# Mutating a minibinder against a PIN domain-containing protein

The target is a PIN domain-containing protein from unclassified Bacteroidota.

Target sequence: MKLLLDTQAFIWFSENDKSLSQKIKNEIEDTDNLIMVSIASLWEMTIKMGLGKLKLSCDIEKMIEKLYQNGFELLTILPDHLIKLSTLNLFHRNPFDRIIISQGLYENIRIISSDPIFDEYGVRRVWY

Starting minibinder: MSKKKELKLVMKFLIETFKEMKENMTEEDIKRAIRVGKQALKLAEQAKGELSEKEYEEAKSYGEEALKLKEETKTPKGREEWLKKN

The predicted pose of the binder on its target:
Amino acid sequence: MKLLLDTQAFIWFSENDKSLSQKIKNEIEDTDNLIMVSIASLWEMTIKMGLGKLKLSCDIEKMIEKLYQNGFELLTILPDHLIKLSTLNLFHRNPFDRIIISQGLYENIRIISSDPIFDEYGVRRVWY
Amino acid sequence: MSKKKELKLVMKFLIETFKEMKENMTEEDIKRAIRVGKQALKLAEQAKGELSEKEYEEAKSYGEEALKLKEETKTPKGREEWLKKN
């Protein structure tokens, strides 16, 4: 199964944060699942770290290494993702979330996210 | 650098990661090692035009090893026995 992590889920997994339930952690670690992280999440993290609004145990270069060392796939942004984004209702204002949501909708990929606002967009949100 | 050359570099990083994990494999590493080995083979297929035959066969060998590791550790008993032997 293909699973797209939102930014917060990627951070929590990478930091071994207890905010991820063991059930969600097991889904991410399941070797039958293809785990993806959007370039938009790396972009958001870079901006927030530069603004002092996000503090991580390591810098963005190391976070990218962790992405690959976990066997995750980096999902780039395609023009079709932006076309999908242009059709989305504005249920909230986070542009990074809305890009990630557009990727999930266009690619037909379930999204691991703790934020119930994702449900308003009609994505298949996974959170337990 | 071309997309295929970039994929080759990431593939080589994943192969070295897989080797390192194997040398000191913990129970927590098994699933990550399987995913890393499978991803290394996937990238090798995507970068095939940039790989020598030897480089491709190496990536394929580690991918097959990752699939074997997955099968051998599919059950808790199999995982325990694998860790005991390795």

All structures and binding changes here are computed predictions for each variant, not measurements.

## Round 1: V36L and Q46E

How do V36L and Q46E rate as changes to the binder?

Prediction: Harmful, most likely. In the binder's helix 2, V36 rests against target Q69, while Q46 has no steady contact. The variant cannot be placed reliably on the target. Leucine may be too long for the space valine fills, or the added negative charge may be unwelcome. The starting design stays.

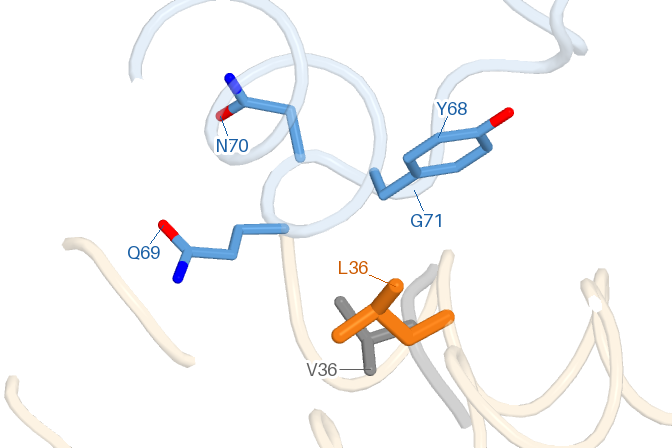
V36L beside target Y68, Q69, N70 and G71, with the old side chain gray, the new one orange and target residues blue. Only one of the repeated predictions is pictured each time, with dashes for its possible hydrogen bonds; some don't hold up in repeat predictions, and the text doesn't count them.

## Round 2: K31Y and K70L

Should the K31Y, K70L variant be considered a downgrade from the best design so far?

Prediction: Yes, a downgrade. Binder K31 in helix 2 lies against target E29 and T31, and K70 in helix 3 forms a salt bridge with target D32. Both mutations remove positive charge beside an acidic stretch, which may explain why no dependable binding mode emerges.

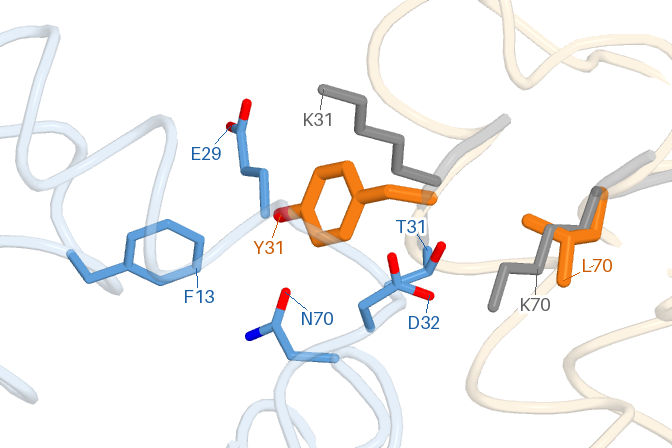
K31Y and K70L with target E29, T31, D32 and N70.

## Round 3: R35Q and K42Y

How would binding shift if the binder took on R35Q and K42Y?

Prediction: It would likely weaken. Binder R35 hydrogen-bonds to the backbone of target I28, E29, D30 and N70, and K42 pairs with target E73. Glutamine lacks arginine's reach and many hydrogen-bond donors, and tyrosine cannot form a salt bridge. Either loss could account for the variant's uncertain placement.

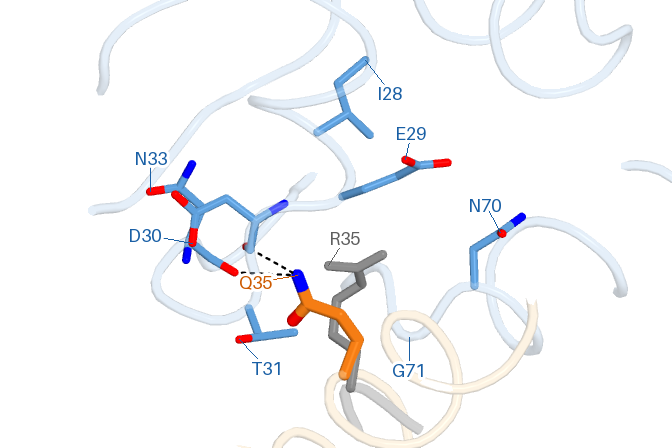
R35Q among target I28, E29, D30, N70 and G71.

## Round 4: V10W and R32H

What is the likely effect of V10W with R32H?

Prediction: Harmful. Binder V10 in helix 1 touches the ring of target Y68, and R32 in helix 2 lies along target Q69 and N70. The variant finds no convincing fit. Tryptophan may crowd the tyrosine, or histidine may be too short to replace arginine.

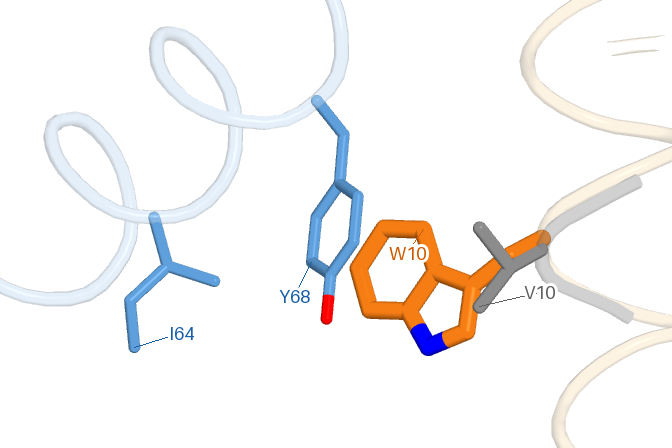
V10W near target I64 and Y68.

## Round 5: M11A and D29N

Is the M11A, D29N variant a step down from the best design so far?

Prediction: No, an upgrade. Neither binder position, 11 in helix 1 or 29 in helix 2, holds a steady target contact before or after. Elsewhere, binder Q39 now meets target G71. Removing a negative charge may suit this acidic surface, and alanine favors helices, but both explanations are inferences and neither mutation is tested alone. Both are carried forward.

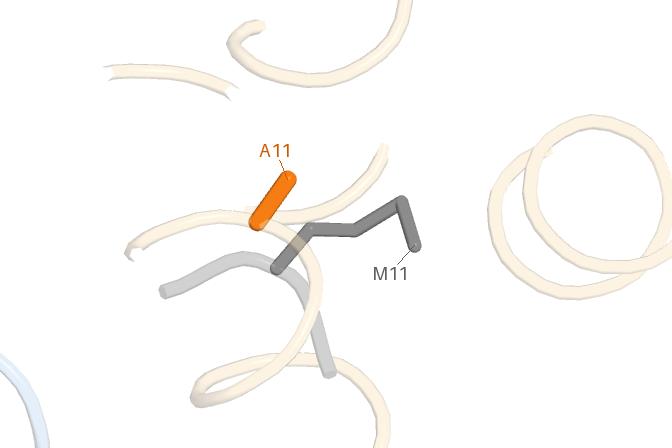
M11A, with no target residue close enough to draw.

## Round 6: F13Y and K42S

What would happen to binding with F13Y and K42S?

Prediction: It would likely weaken sharply. Binder F13 in helix 1 sits against target E65, Y68 and Q69. Tyrosine adds a hydroxyl that may be hard to accommodate there, while serine at 42 gives up the charge that pairs with target E73. The model cannot settle on an arrangement for the complex.

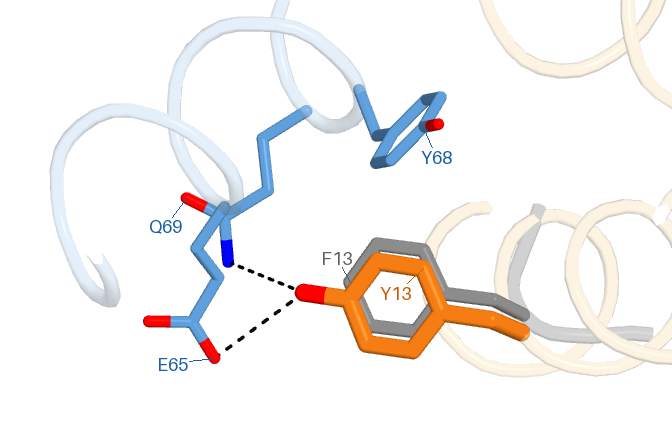
F13Y against target E65, Y68 and Q69.

## Round 7: R32T and Q39A

How should R32T and Q39A be rated?

Prediction: Very harmful, most likely. Binder R32 reaches target Q69 and N70, and Q39 covers target G71. Both replacements are shorter, and the variant has no reliable docked position. As with R32H, lost reach or charge may matter, though the two mutations cannot be separated.

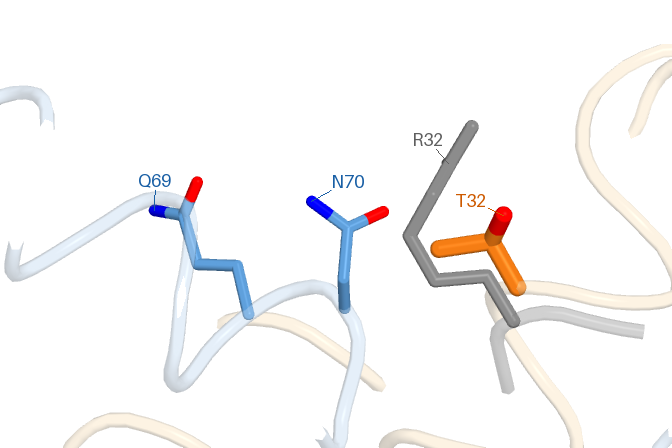
R32T beside target Q69 and N70.

## Round 8: V10F and K38F

Do V10F and K38F make a downgrade from the best design so far?

Prediction: Yes, a downgrade. Phenylalanine at binder position 10 puts a large ring where valine meets target Y68. At 38, in helix 2, it removes the amine that hydrogen-bonds to the backbone of target T31. Placement becomes uncertain. Together with V10W, this hints at limited room at position 10.

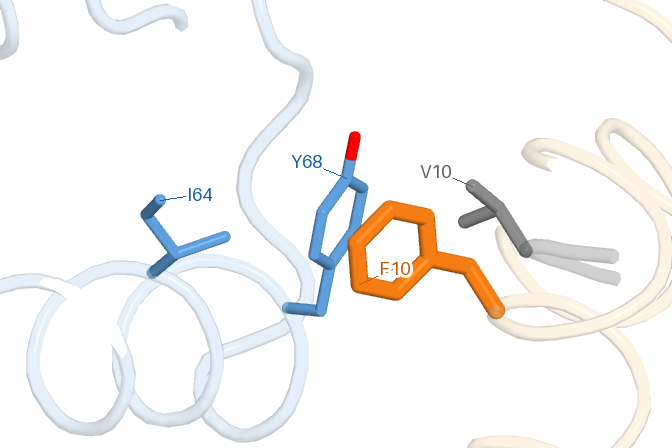
V10F next to target I64 and Y68.

## Round 9: L14N and K38R

How would binding respond to L14N and K38R?

Prediction: It would probably weaken greatly. Binder L14 in helix 1 supplies a nonpolar contact with target Y68, which the smaller, polar asparagine seems poorly suited to replace. Arginine at 38 could in principle keep lysine's bond to the target T31 backbone, but the predicted complex is too uncertain to tell.

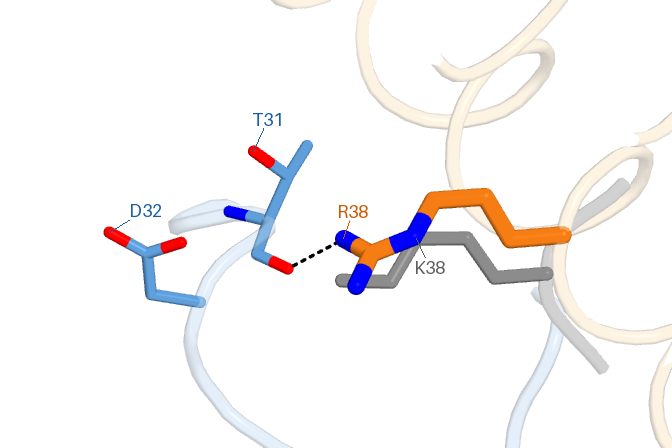
K38R near target T31 and D32.

## Round 10: L14Y and I34Y

How do L14Y and I34Y rate as modifications?

Prediction: Harmful, most likely. Binder Y14 keeps leucine's contact with target Y68 and adds a hydrogen bond to the target F72 backbone. Binder Y34, like isoleucine, touches target T31, and K70 gains a hydrogen bond to that residue. However, binder F13 and R32 lose target Q69, and K38 loses its bond to the T31 backbone. The larger rings may shift the helices, costing more than the new bonds return.

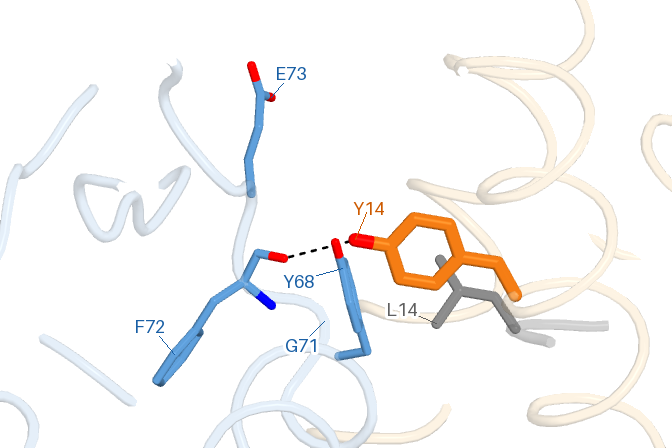
L14Y with target Y68, G71, F72 and E73.

## Round 11: F13H and K42L

Would F13H with K42L fall below the best design so far?

Prediction: Yes, far below. Histidine offers a smaller, more polar ring than binder F13 to target E65, Y68 and Q69, and leucine at 42 cannot pair with target E73. No trustworthy fit appears. The same positions change together in round 6, so their separate effects remain unknown.

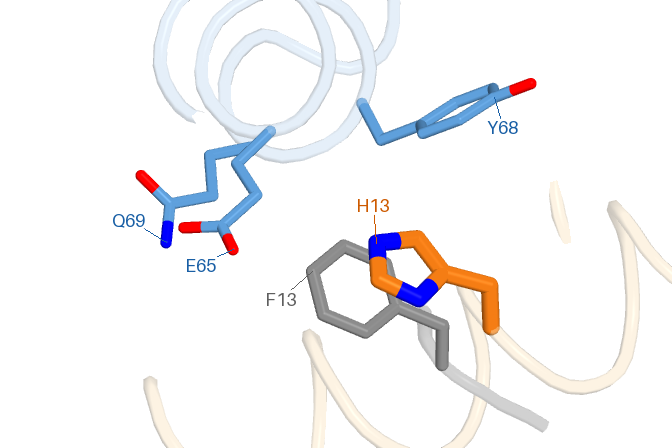
F13H beside target E65, Y68 and Q69.

## Round 12: K31Q and K38R

Which way would binding move with K31Q and K38R?

Prediction: It would likely weaken. Binder Q31 keeps lysine's contacts with target E29 and T31 and adds a hydrogen bond to the E29 backbone. Binder R38 preserves the bond to the target T31 backbone. Yet binder R35 loses target F72, and Q39 loses target G71. Those losses may be responsible, as may the missing charge at 31, which K31Y also removes.

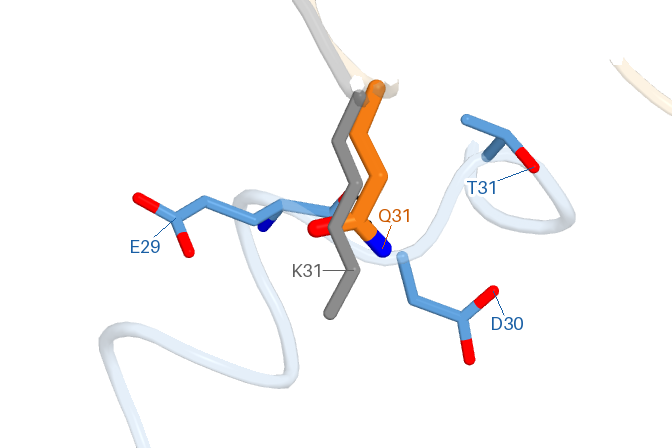
K31Q beside target E29, D30 and T31.

## Round 13: V36F and K70N

What rating do V36F and K70N earn?

Prediction: Strongly harmful, most likely. Binder V36 fits against target Q69, while K70 touches target T31 and pairs with D32. The variant cannot be docked with any certainty. As with V36L, extra bulk may crowd position 36, and neutral asparagine at 70 cannot keep the salt bridge.

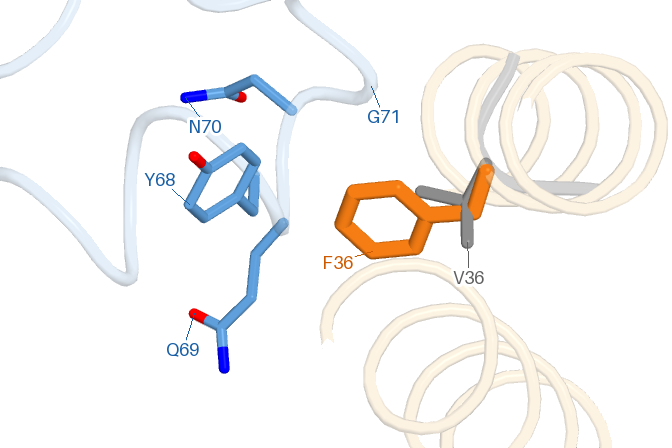
V36F, with the variant laid onto the earlier design's pose, near target Y68, Q69, N70 and G71.

## Round 14: K60I and E65K

Should the K60I, E65K variant count as a downgrade from the best design so far?

Prediction: No, a large upgrade. Both positions lie in the binder's helix 3, without steady target contacts before or after. Elsewhere, binder E6 and L9 now lie against target Y68, and E6 hydrogen-bonds to it. Binder L14 leaves Y68, and R35 loses its backbone bonds to target I28 and D30. The pair may act indirectly, by adjusting helix packing or making the binder more positive. Both mutations are carried forward.

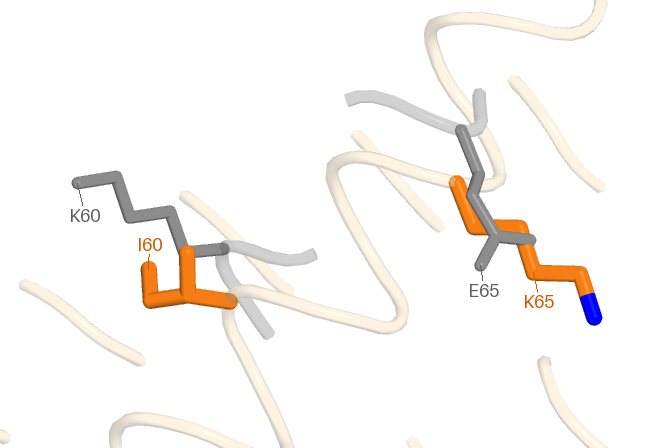
K60I and E65K, with no target residue close enough to draw.

## Round 15: M1F and L9Y

How would binding change if the binder adopted M1F and L9Y?

Prediction: It would likely weaken markedly. Binder M1, in the terminal loop, only grazes target Y68, whereas F1 rests against it. In helix 1, binder Y9 keeps leucine's contact with Y68 and also reaches target E65. The added contacts do not explain the decline.

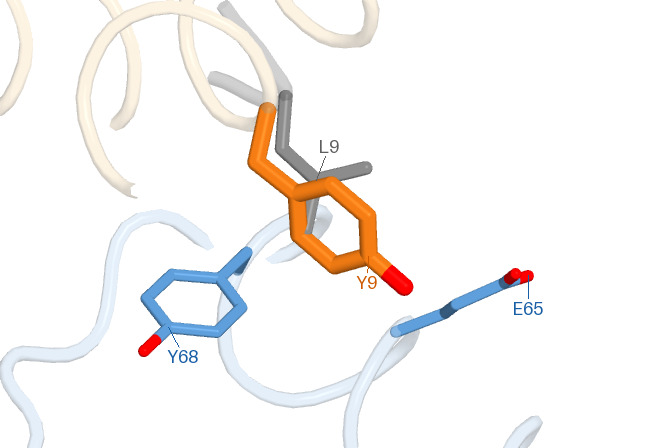
L9Y against target E65 and Y68.

## Round 16: F13N and Q39D

How do F13N and Q39D rate together?

Prediction: Very harmful, most likely. Asparagine removes the binder ring that covers target E65, Y68 and Q69. Binder Q39 touches target G71 and E73, so aspartate there could be repelled by E73 and, like alanine, may lack reach. The variant's position on the target is unresolved.

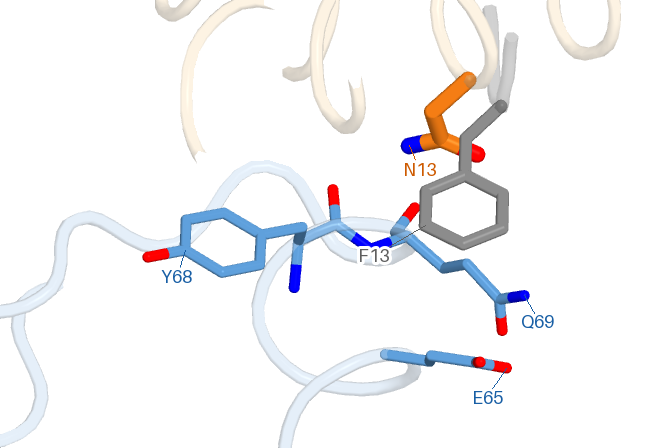
F13N near target E65, Y68 and Q69.

## Round 17: I15V and L83S

Is the I15V, L83S variant a downgrade from the best design so far?

Prediction: Yes, a large one. Neither binder position, 15 in helix 1 or 83 in helix 4, steadily touches the target in either design, so contacts offer no explanation. Both mutations remove nonpolar bulk and might loosen the binder's own fold.

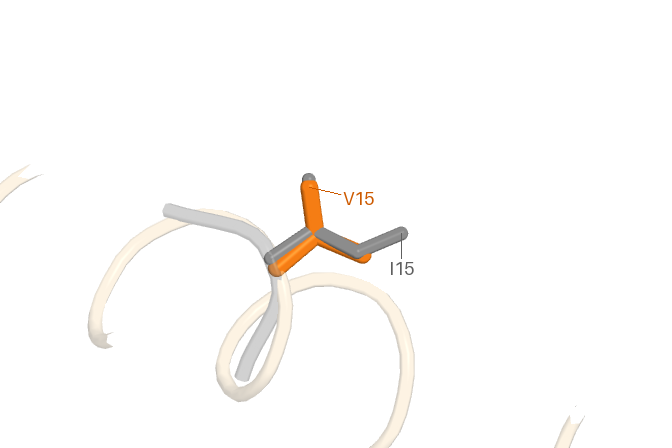
I15V, with no target residue near enough to show.

## Round 18: K42R and K70M

What would K42R and K70M do to binding?

Prediction: It would probably weaken substantially. Binder R42 keeps the salt bridge with target E73 and adds contact with target L34. Binder M70 loses lysine's salt bridge with target D32 and makes no steady contact in its place. That loss is the likelier cause, although arginine is not tested alone.

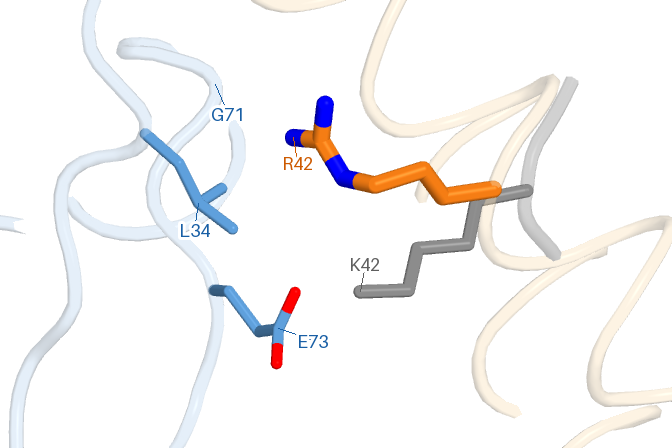
K42R with target L34, G71 and E73.

## Round 19: K42D and K70D

How should K42D with K70D be judged?

Prediction: Severely harmful, most likely. The binder lysines that pair with target E73 and D32 both become short, acidic residues. Attraction presumably turns to repulsion, and no credible binding mode remains.

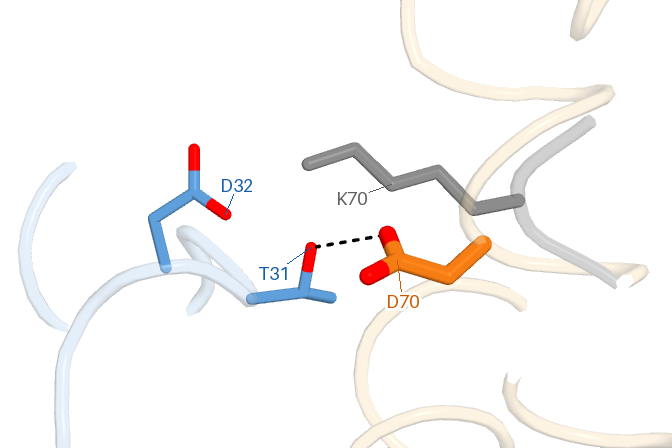
K70D near target T31 and D32.

## The best design and what the target wants

The best design comes from round 14 and carries M11A, D29N, K60I and E65K. It is predicted to bind far better than the start, with a confidently modelled interface.

Final sequence: MSKKKELKLVAKFLIETFKEMKENMTEENIKRAIRVGKQALKLAEQAKGELSEKEYEEAISYGEKALKLKEETKTPKGREEWLKKN

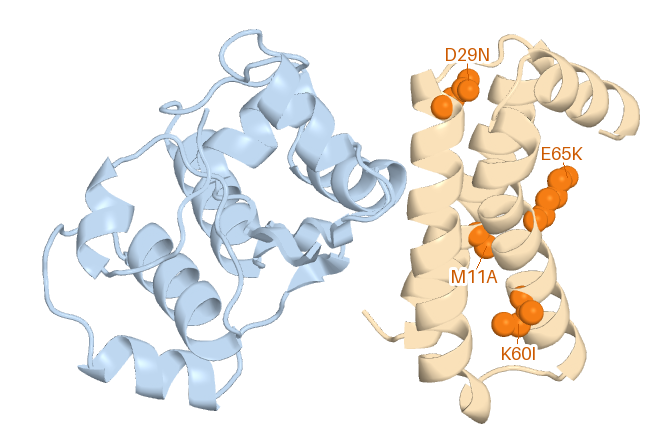
The whole final complex, with the target pale blue, the binder pale orange and side chains that differ from the start as orange spheres.

The predictions favor a mostly nonpolar helix 1 face around target Y68: binder L9, a compact V10 and F13, with E6 supplying a hydrogen bond. Along helix 2, they favor I34 against target T31, a small V36 by target G71, and long polar side chains at R32 and Q39 for target Q69, N70, G71 and E73.

The acidic residues and exposed backbone appear to suit positive side chains. Binder K31 lies by target E29, R35 bonds to the E29 and N70 backbone, and K38 bonds to the T31 backbone. Binder K42 and K70 pair with target E73 and D32. Binder E28 remains close to target E29, a possible repulsion that goes untested.

The predictions disfavor removing or reversing those positive charges, enlarging positions 10 or 36, replacing F13 with polar residues, adding aromatic bulk around Y68, and trimming I15 and L83. Because mutations come in pairs, these preferences are inferences. Both predicted gains arise at positions without steady target contacts, so the results favor preserving the contact residues while tuning the helices that support them.